The surface this antibody covers is a patch of beta strands and the loops around them. The strands offer a tryptophan, several valines and a few polar side chains, while the loops add a proline, an isoleucine and a number of charged groups, mostly acidic. The target is a DUF2917 domain-containing protein from Betaproteobacteria, possibly just one domain of it, and the binder is an antibody Fv.

Target sequence: MELHLKAPLIALAPGEVIALDDVAGATIKPTRGTVWITEEGDTADFVLRPGERRVVQNEGRTVVQAIDCAWISIRESLPEAA

Starting design: VH: QVQLQESGPGLVKPSETLSLTCTVSGFSDSNFFIHWVRQAPGKGLEWLGVILLSGFTNYNTPFTSRLTISVDTSKNQFSLKLSSVTAADTAVYYCARQRFLAFDHWGQGTLVTVSS VL: EIVLTQSPDFQSVTPKEKVTITCRASQSVVLLLHWYQQKPDQSPKLLIKHASILMSGIPSRFSGSGSGTDFTLTINSLEAEDAATYYCQQLFSSPITFGQGTKLEIK

The two are predicted to dock like this:
């Protein structure tokens, strides 16, 4: 039985930082607010606005910071068959 | 290029209010935070607080009763007011820009001396 | 509050030698540990962000390593212009804190 998995929403206060371990391949999507994302080992930083998404590329830690209040979903995405 | 410049009076009398302005220019977007940091002569760096462009602030605990940080987004000016100053507030005051998760630009700093 | 303890507080070093400065956090800051250089009468300058990412324009003799609570700044082959005070800084948890500083002087 495949459950209809609702992506858990994480609420972030303005400027709040969270760390995510071992999330390579997961999709991060802010549903409200804008966040910054940094992946361990990556020289680039990313801005995600509401409705945008990023698949985590690297092993290790991923850090997310809310620019203002933000709500984000984090889900392991498997490609659906076309 | 991004530039930050602090301005304000260099001498403030005890018990009065220290008032500084940081003017930020040269940025390509408005996704940044402004922090205030001070450094007493010969001492280390002390974080005072942060302001987001929304006006949300977070202050270091010892300063919560005396510190006000504010922003005028139309002028990209960030203000710091520290009330009831004493000689212990003598320091170089810096504003610094946080973009992403690091302070990538600092102002030149302005020395404020609290003296009678 | 996360306390950052640097070691050493002061070091007098010979040019061209390797210098190692450590920063220990009282609790994990993950990778949000940054290193700044401050020369006399100047503002701090960001050298290394996220523990190990060298900023553009910074000489390659500088490097950073570490994760969690233990971090290291290394200067390979010290040059005279590297005489300065070095600070670590965490940006993981409010209040934002700095190490007490490490002053390097040239012998």
């Amino acid at each position: 039985m495949e459950l209809h998995l609702k992506a858990p929403l994480i609420a972030l206060a303005p400027g709040e930082v969270i760390a995510l371990d071992d999330v390579a391949g997961a999709t991060i999507k802010p549903t409200r607010g804008t966040v910054w994302i940094t992946e361990e080992g990556d020289t680039a930083d990313f801005v995600l606005r509401p409705g945008e998404r990023r698949v985590v590329q690297n092993e290790g830690r991923t850090v997310v910071q809310a620019i203002d209040c933000a709500w984000i979903s984090i889900r392991e995405s498997l490609p659906e068959a076309a | 290029q991004v530039q930050l410049q602090e301005s304000g009076p260099g001498l403030v009398k005890p018990s009065e209010t220290l008032s500084l302005t940081c003017t930020v220019s040269g940025f390509s977007d408005s996704n940044f935070f402004i922090h205030w940091v001070r450094q007493a002569p010969g001492k280390g760096l002390e974080w005072l607080g942060v302001i987001l462009l929304s006006g949300f602030t977070n202050y270091n605990t010892p300063f919560t009763s005396r510190l006000t940080i504010s922003v005028d987004t139309s002028k990209n000016q960030f203000s710091l007011k520290l009330s009831s100053v004493t000689a212990a507030d003598t320091a170089v005051y810096y504003c610094a820009r946080q973009r992403f998760l690091a302070f990538d630009h600092w102002g030149q700093g302005t020395l404020v001396t609290v003296s009678s | 509050e996360i306390v950052l303890t640097q070691s050493p507080d002061f070091q007098s070093v010979t040019p061209k030698e390797k210098v190692t400065i450590t920063c220990r956090a009282s609790q994990s800051v993950v990778l949000l540990l940054h290193w700044y250089q401050q020369k006399p009468d100047q503002s701090p300058k960001l050298l290394i962000k996220h523990a190990s990412i060298l900023m553009s324009g910074i000489p390659s003799r500088f490097s950073g390593s570490g994760s969690g609570t233990d971090f290291t700044l290394t200067i390979n082959s010290l040059e005279a212009e590297d005489a300065a005070t070095y600070y670590c800084q965490q940006l993981f948890s409010s209040p934002i804190t700095f190490g007490q500083g490490t002053k390097l002087e040239i012998k």

Every structure and binding change here is computed rather than measured. Antibody residues are marked VH or VL and numbered sequentially along each chain, not by an antibody scheme; unmarked residues belong to the target. Each design is compared with the baseline, the best design so far.

Would VH L52Y be worth keeping for the sake of binding?

Prediction: Yes, binding improves, and this becomes the baseline. In CDR-H2, the leucine rests against Pro14, whereas the tyrosine covers both Pro14 and Gly15. A flat ring plausibly suits the shallow surface of a proline followed by a glycine. VH Leu53 also picks up Ile67, while VH Leu101 loses Val63.

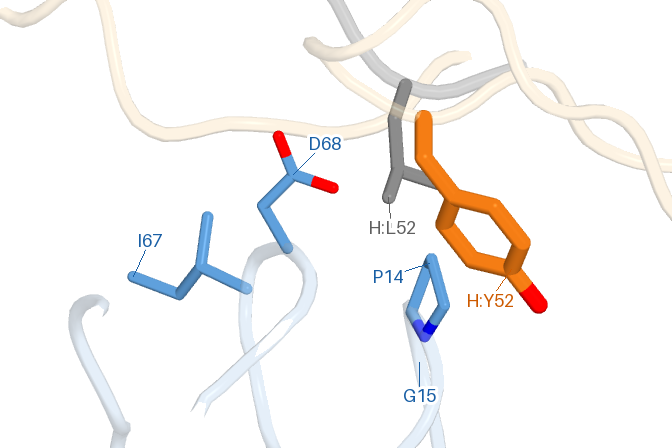
VH L52Y near Pro14, Gly15, Ile67 and Asp68, with the old side chain gray, the new one orange and target residues blue. These views use one predicted model apiece and draw its polar contacts as dashes; the text follows the consensus of the predictions, so the two can differ.

Is binding tighter or looser after VL K49Q?

Prediction: Looser, so the lysine stays. This framework residue forms a salt bridge with Asp45, and the neutral glutamine finds no lasting contact. The hydrogen bond from VL His50 to Asp45 disappears too, suggesting that the cost comes from depriving this carboxylate of its partners.

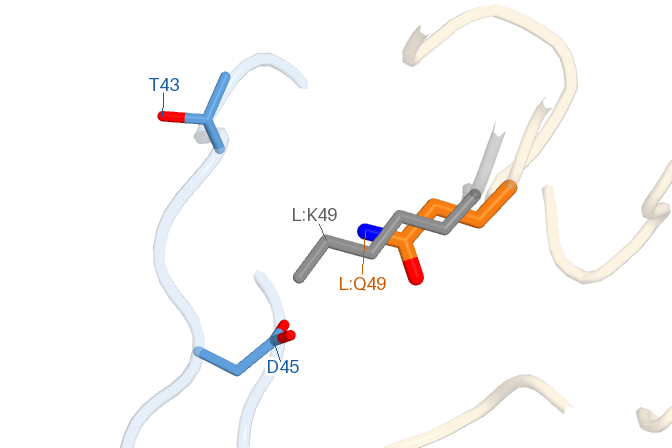
VL K49Q beside Thr43 and Asp45.

Should we expect VL H50Y to keep, gain or lose binding?

Prediction: Likely to keep it, and the baseline stands. Like the histidine, this CDR-L2 tyrosine lies against Thr38 and hydrogen bonds to Asp45. It adds some packing on Asp45, and VH Leu101 reaches Val17, but the two rings appear to do much the same job.

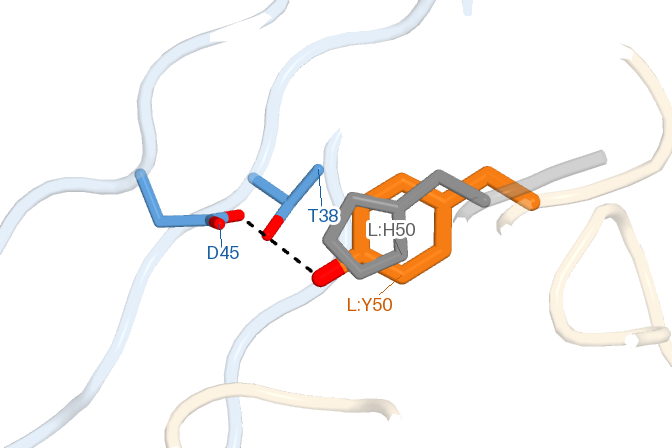
VL H50Y with Thr38 and Asp45.

What affinity change is expected from VL V30E together with VL K49R?

Prediction: A large decrease, so neither is kept. In the baseline, VL Val30 in CDR-L1 touches Ala19, Arg61 and Val63, and VL Lys49 pairs with Asp45. The variant cannot be placed reliably on the target. Glutamate may fit poorly on that partly nonpolar patch, or the bulkier arginine may upset the salt bridge; the two effects cannot be separated.

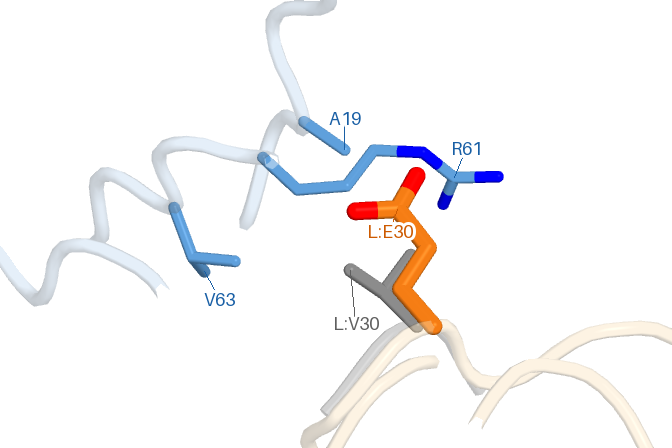
VL V30E laid onto the baseline's pose, near Ala19, Arg61 and Val63.

Is VH F100R affinity-enhancing, affinity-reducing or neutral?

Prediction: Strongly affinity-reducing, and it is dropped. This CDR-H3 phenylalanine nestles against Trp36, Asp45 and Phe46, and with arginine no convincing complex emerges. Although arginine could in principle pair with Asp45, it is probably a poor replacement for a ring between aromatic neighbours.

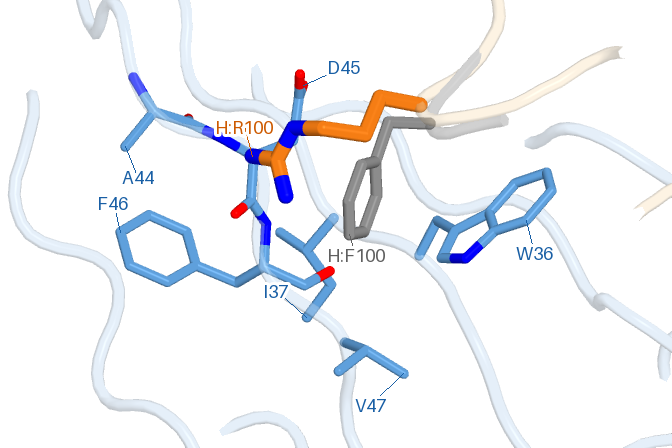
VH F100R laid onto the baseline's pose, among Trp36, Asp45, Phe46 and Val47.

Would adopting VL L32I do anything for binding?

Prediction: Not especially; binding barely changes, and leucine stays. Both isomers touch Val63 from CDR-L1, as their similar size and greasiness would suggest. The VH Ser54 hydrogen bond to Asp68 and the VL Leu31 contact with Val63 drop out at no evident cost.

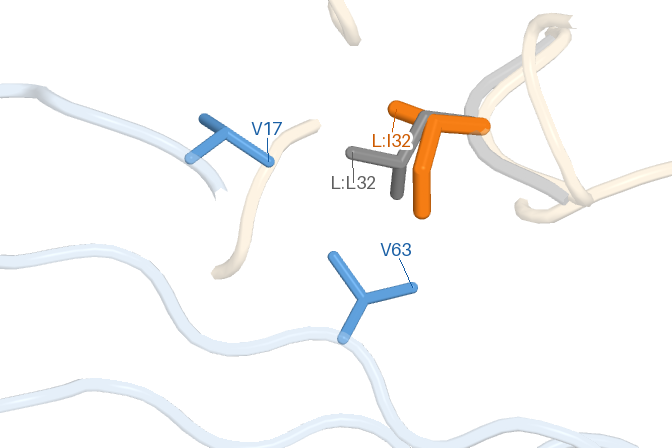
VL L32I next to Val17 and Val63.

Tighter or looser binding after VH S54D plus VH F56W?

Prediction: Much looser, and both are set aside. In the baseline's CDR-H2, the serine hydrogen bonds to Asp68 and the phenylalanine leans on Pro14. The variant has no dependable bound structure. Repulsion between two aspartates is one possible cause, and crowding by the larger tryptophan is another.

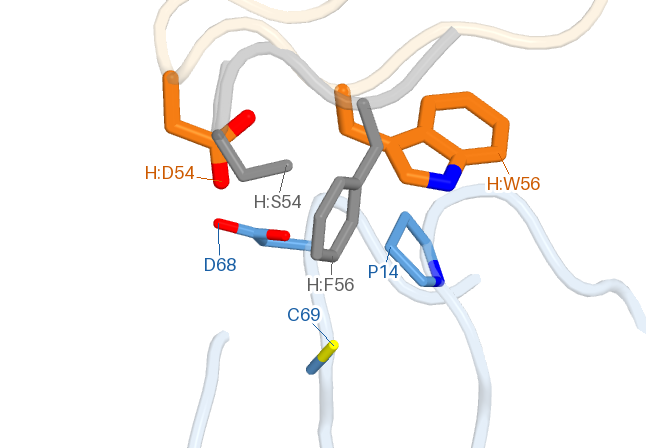
VH S54D and VH F56W laid onto the baseline's pose, by Pro14, Asp68 and Cys69.

Is VH F100A likely to keep, gain or lose binding?

Prediction: Likely to lose binding, so phenylalanine stays. Alanine still touches Asp45 but cannot reach Trp36 or Phe46. Asp45 trades its bonds to VL Lys49 and VL His50 for a salt bridge with VH Arg99, while VL Lys49 turns to the Thr43 backbone and VH Leu101 meets Val63. This reshuffling apparently cannot make up for the missing ring.

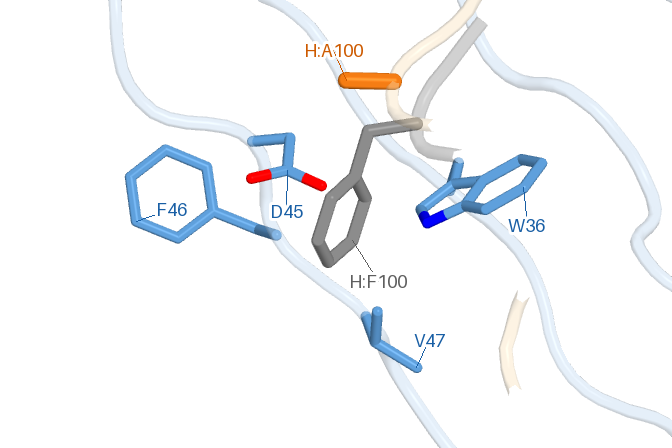
VH F100A with Trp36, Asp45, Phe46 and Val47.

How is affinity expected to change with VH F32M?

Prediction: A large decrease, and the baseline holds. This CDR-H1 phenylalanine only grazes Trp36, yet the methionine variant has no reliable placement on the target. The contacts do not explain this, though the ring may support the shape of its own loop.

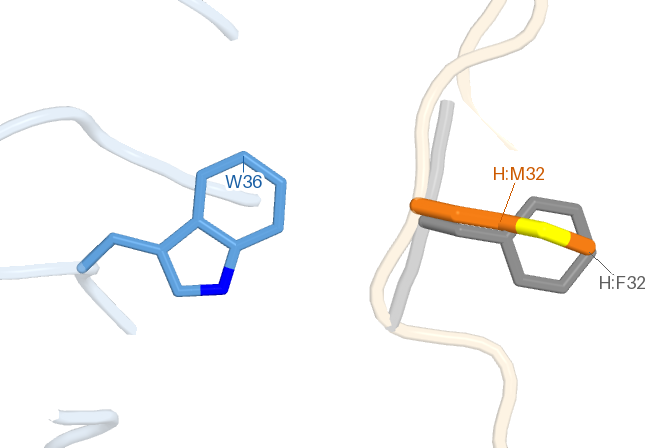
VH F32M near Trp36.

Does VL L32F count as affinity-enhancing, affinity-reducing or neutral?

Prediction: Strongly affinity-reducing, so it is not kept. The leucine sits against Val63, and phenylalanine leaves the binding mode uncertain. Since isoleucine is tolerated here, the space may suit a medium aliphatic side chain better than a rigid ring.

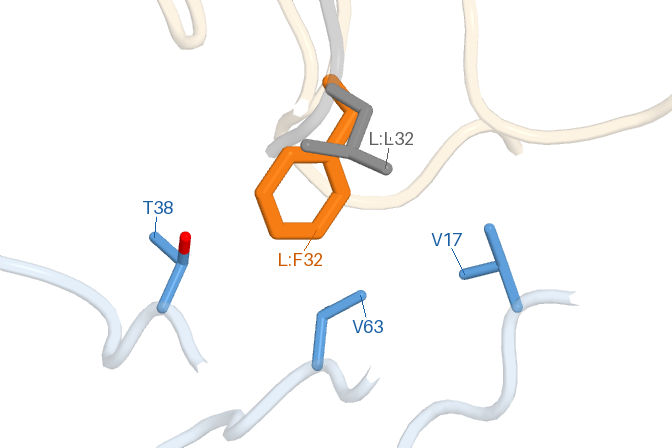
VL L32F beside Val17, Thr38 and Val63.

Would VL L31H and VL H50K, taken together, be worth keeping?

Prediction: Yes, binding improves, and the pair joins the baseline. In CDR-L1, VL His31 retains the leucine's contacts with Glu40 and Val63 and adds Thr38. In CDR-L2, VL Lys50 still lies against Thr38, now hydrogen bonds to it and to the Asp42 backbone, and replaces the hydrogen bond to Asp45 with a salt bridge.

Nearby, VH Leu101 gains Thr38 and the framework residue VL Ser67 hydrogen bonds to Glu40. Hydrogen bond donors and a positive charge seem well matched to this acidic stretch, although neither substitution can be credited alone.

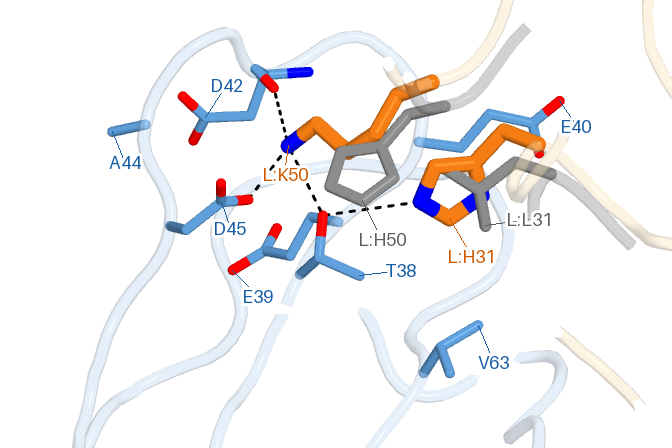
VL L31H and VL H50K among Thr38, Glu40, Asp42, Asp45 and Val63.

Does VL H31I make binding tighter or looser?

Prediction: Neither, really, so histidine remains. Isoleucine holds on to Glu40 but gives up Thr38 and Val63, and the VL Ser67 hydrogen bond is lost. That tolerance hints that VL Lys50 matters more in the preceding pair.

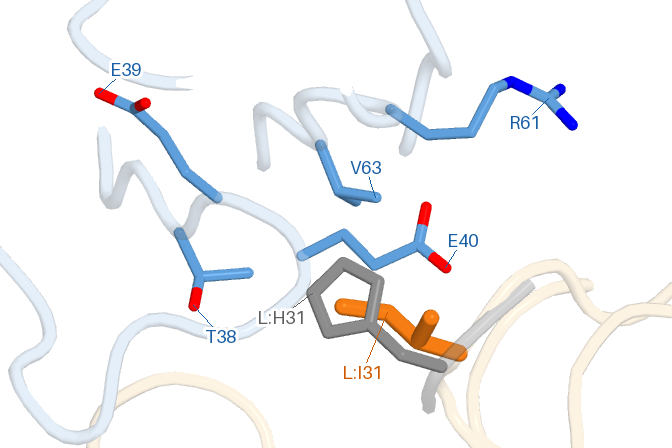
VL H31I near Thr38, Glu40 and Val63.

Would VH L101R be expected to keep, gain or lose binding?

Prediction: Likely to lose a great deal, and it is discarded. This CDR-H3 leucine fits against Thr38 and Gln65, which arginine only brushes. The variant probably sacrifices packing while bringing a charge into the interface without a partner.

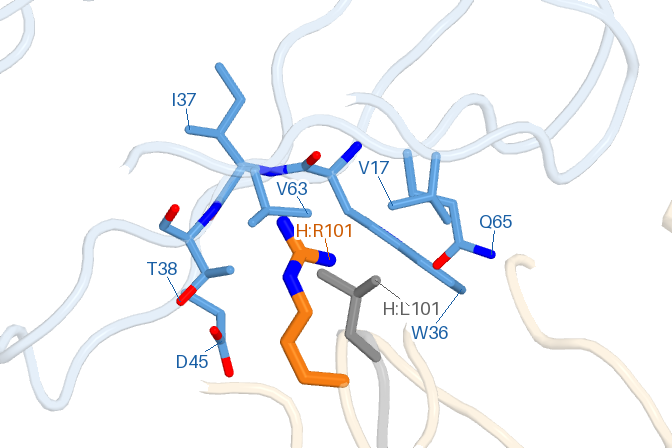
VH L101R with Trp36, Thr38, Val63 and Gln65.

What is the expected affinity change for VH F100L?

Prediction: A decrease, so the baseline is unchanged. The phenylalanine in this baseline spans Trp36, Asp45, Phe46 and Val47, and leucine reaches only the first two. New contacts from VH Leu101 to Trp36 and VL Val30 to Val63 do not compensate. Being hydrophobic seems insufficient here without the breadth of the ring.

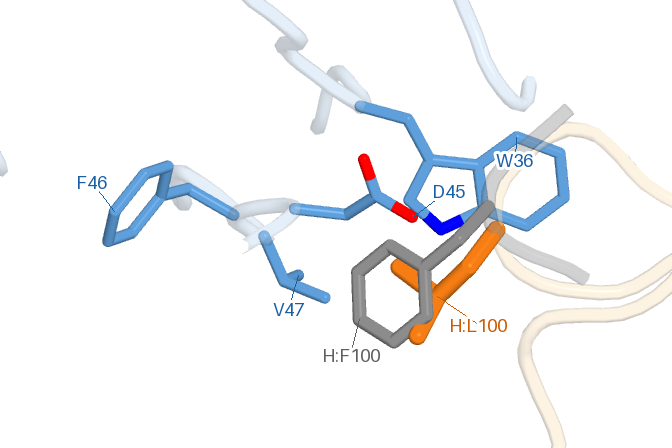
VH F100L beside Trp36, Asp45, Phe46 and Val47.

How should VH Y52Q with VL K50T be classed: affinity-enhancing, affinity-reducing or neutral?

Prediction: Strongly affinity-reducing, and neither is carried forward. The glutamine leaves Pro14 and Gly15 for Ile67, which VH Leu53 no longer touches. The short, neutral threonine keeps none of the lysine's bonds to Thr38, Asp42 or Asp45. Two separate patches lose contacts at once, so each one's share is unknown.

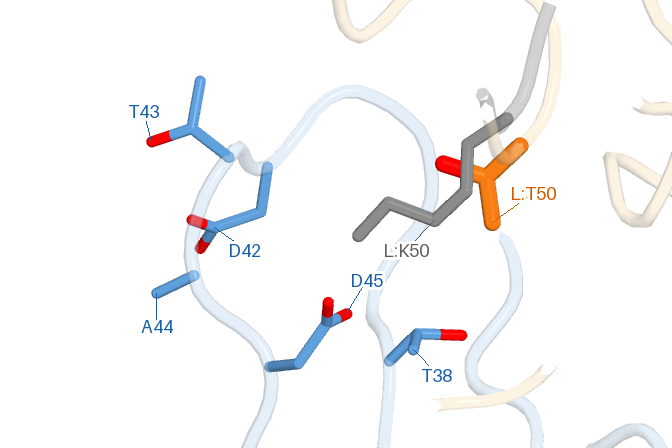
VL K50T near Thr38, Asp42 and Asp45.

If VH R99Y were adopted, would binding benefit?

Prediction: Yes, binding improves, making this the new baseline. Arginine and tyrosine alike only skim Trp36 from CDR-H3, and the one added contact is between VL Val30 and Val63. The contacts offer little explanation; an effect on the shape of the loop is possible.

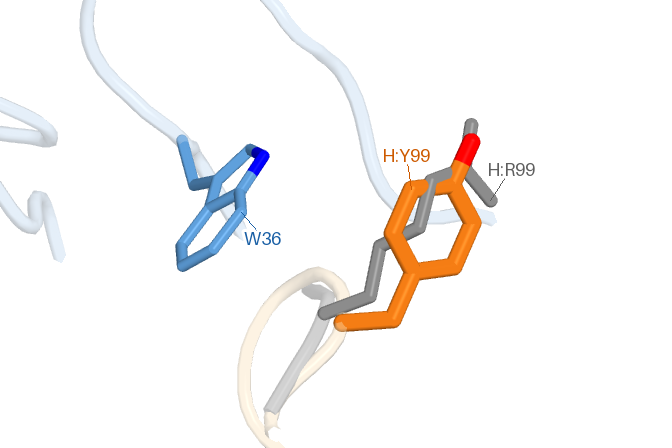
VH R99Y next to Trp36.

Is binding tighter or looser with both VH Y99R and VH F100E?

Prediction: Much looser, so both are rejected. The restored arginine, like the tyrosine, hardly meets Trp36. The glutamate gives up the ring's packing on Trp36, Asp45, Phe46 and Val47 and puts a negative charge close to Asp45.

VH Tyr52 gains a hydrogen bond to the Pro14 backbone, but VH Leu53 loses Ile67, VH Gln98 loses Trp36 and VL Lys50 loses the Asp42 backbone. Repulsion and lost packing are likely contributors, though undoing the favorable VH R99Y presumably costs something too.

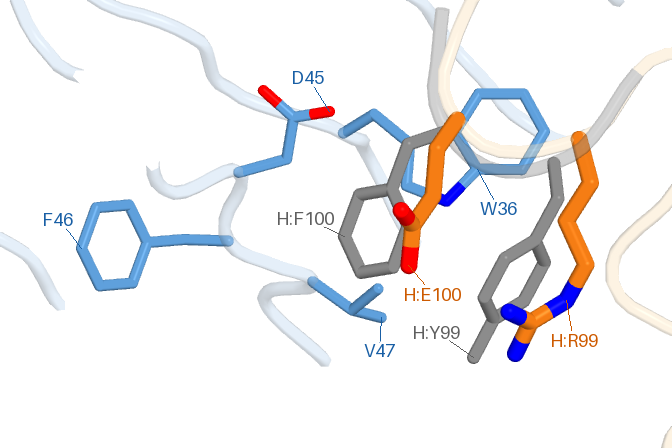
VH Y99R and VH F100E with Trp36, Asp45, Phe46 and Val47.

On the current baseline, is VL L32F expected to keep, gain or lose binding?

Prediction: Likely to lose binding, and leucine stays. The leucine now makes only glancing contact with Val17, Thr38 and Val63. Phenylalanine presses on Thr38 and Val63, but VL His31 loses its packing on Thr38. The ring fares worse in both backgrounds, perhaps because it crowds its neighbours.

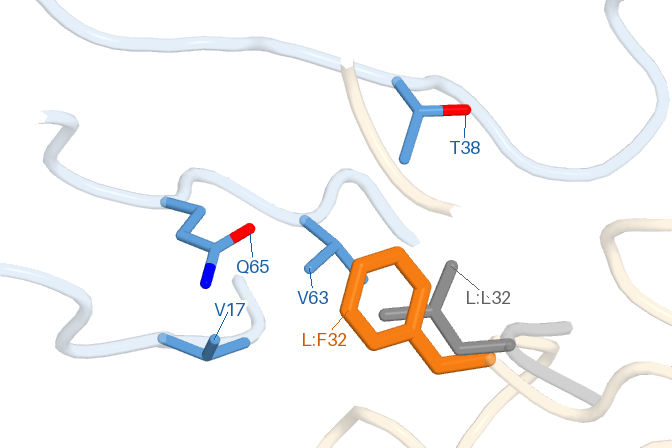
VL L32F among Val17, Thr38, Val63 and Gln65.

The best design overall carries VH L52Y, VH R99Y, VL L31H and VL H50K. It is predicted to bind far better than the starting design, with moderate confidence in the modelled interface.

Final design: VH: QVQLQESGPGLVKPSETLSLTCTVSGFSDSNFFIHWVRQAPGKGLEWLGVIYLSGFTNYNTPFTSRLTISVDTSKNQFSLKLSSVTAADTAVYYCARQYFLAFDHWGQGTLVTVSS VL: EIVLTQSPDFQSVTPKEKVTITCRASQSVVHLLHWYQQKPDQSPKLLIKKASILMSGIPSRFSGSGSGTDFTLTINSLEAEDAATYYCQQLFSSPITFGQGTKLEIK

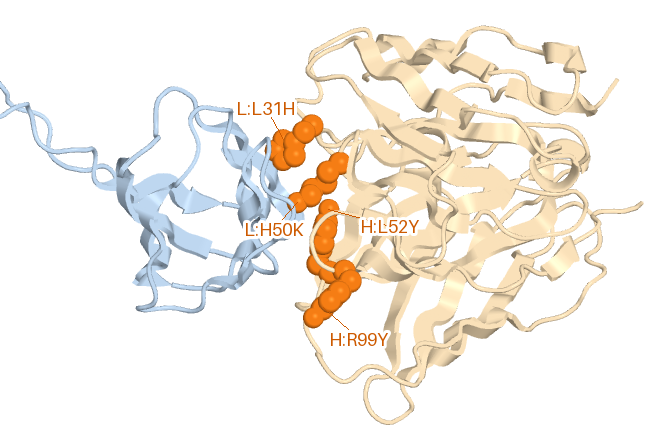
The whole final complex, with the target pale blue, the binder pale orange and side chains that differ from the start as orange spheres.

For this target, the predictions favor aromatic rings on two patches. VH Phe100 covers Trp36, Phe46 and Val47, where smaller or charged replacements all fare worse, and VH Tyr52 covers Pro14 and Gly15, with VH Phe33 and VH Phe56 alongside. They also favor leucine over arginine at VH 101, against Thr38 and Gln65, and prefer VH Phe32 and VH Tyr99 even though these hardly touch the target.

Along the acidic loop, the predictions favor positive charge, with VL Lys49 and VL Lys50 both pairing with Asp45. VL 31 is more forgiving, accepting histidine or isoleucine, while VL 32 suits leucine or isoleucine. They argue against phenylalanine at VL 32, arginine at VH 99, 100 or 101, and removing the charge at VL 49. More tentatively, since these come only in paired substitutions, they also disfavor acidic side chains at VL 30, at VH 54 near Asp68 and at VH 100 near Asp45.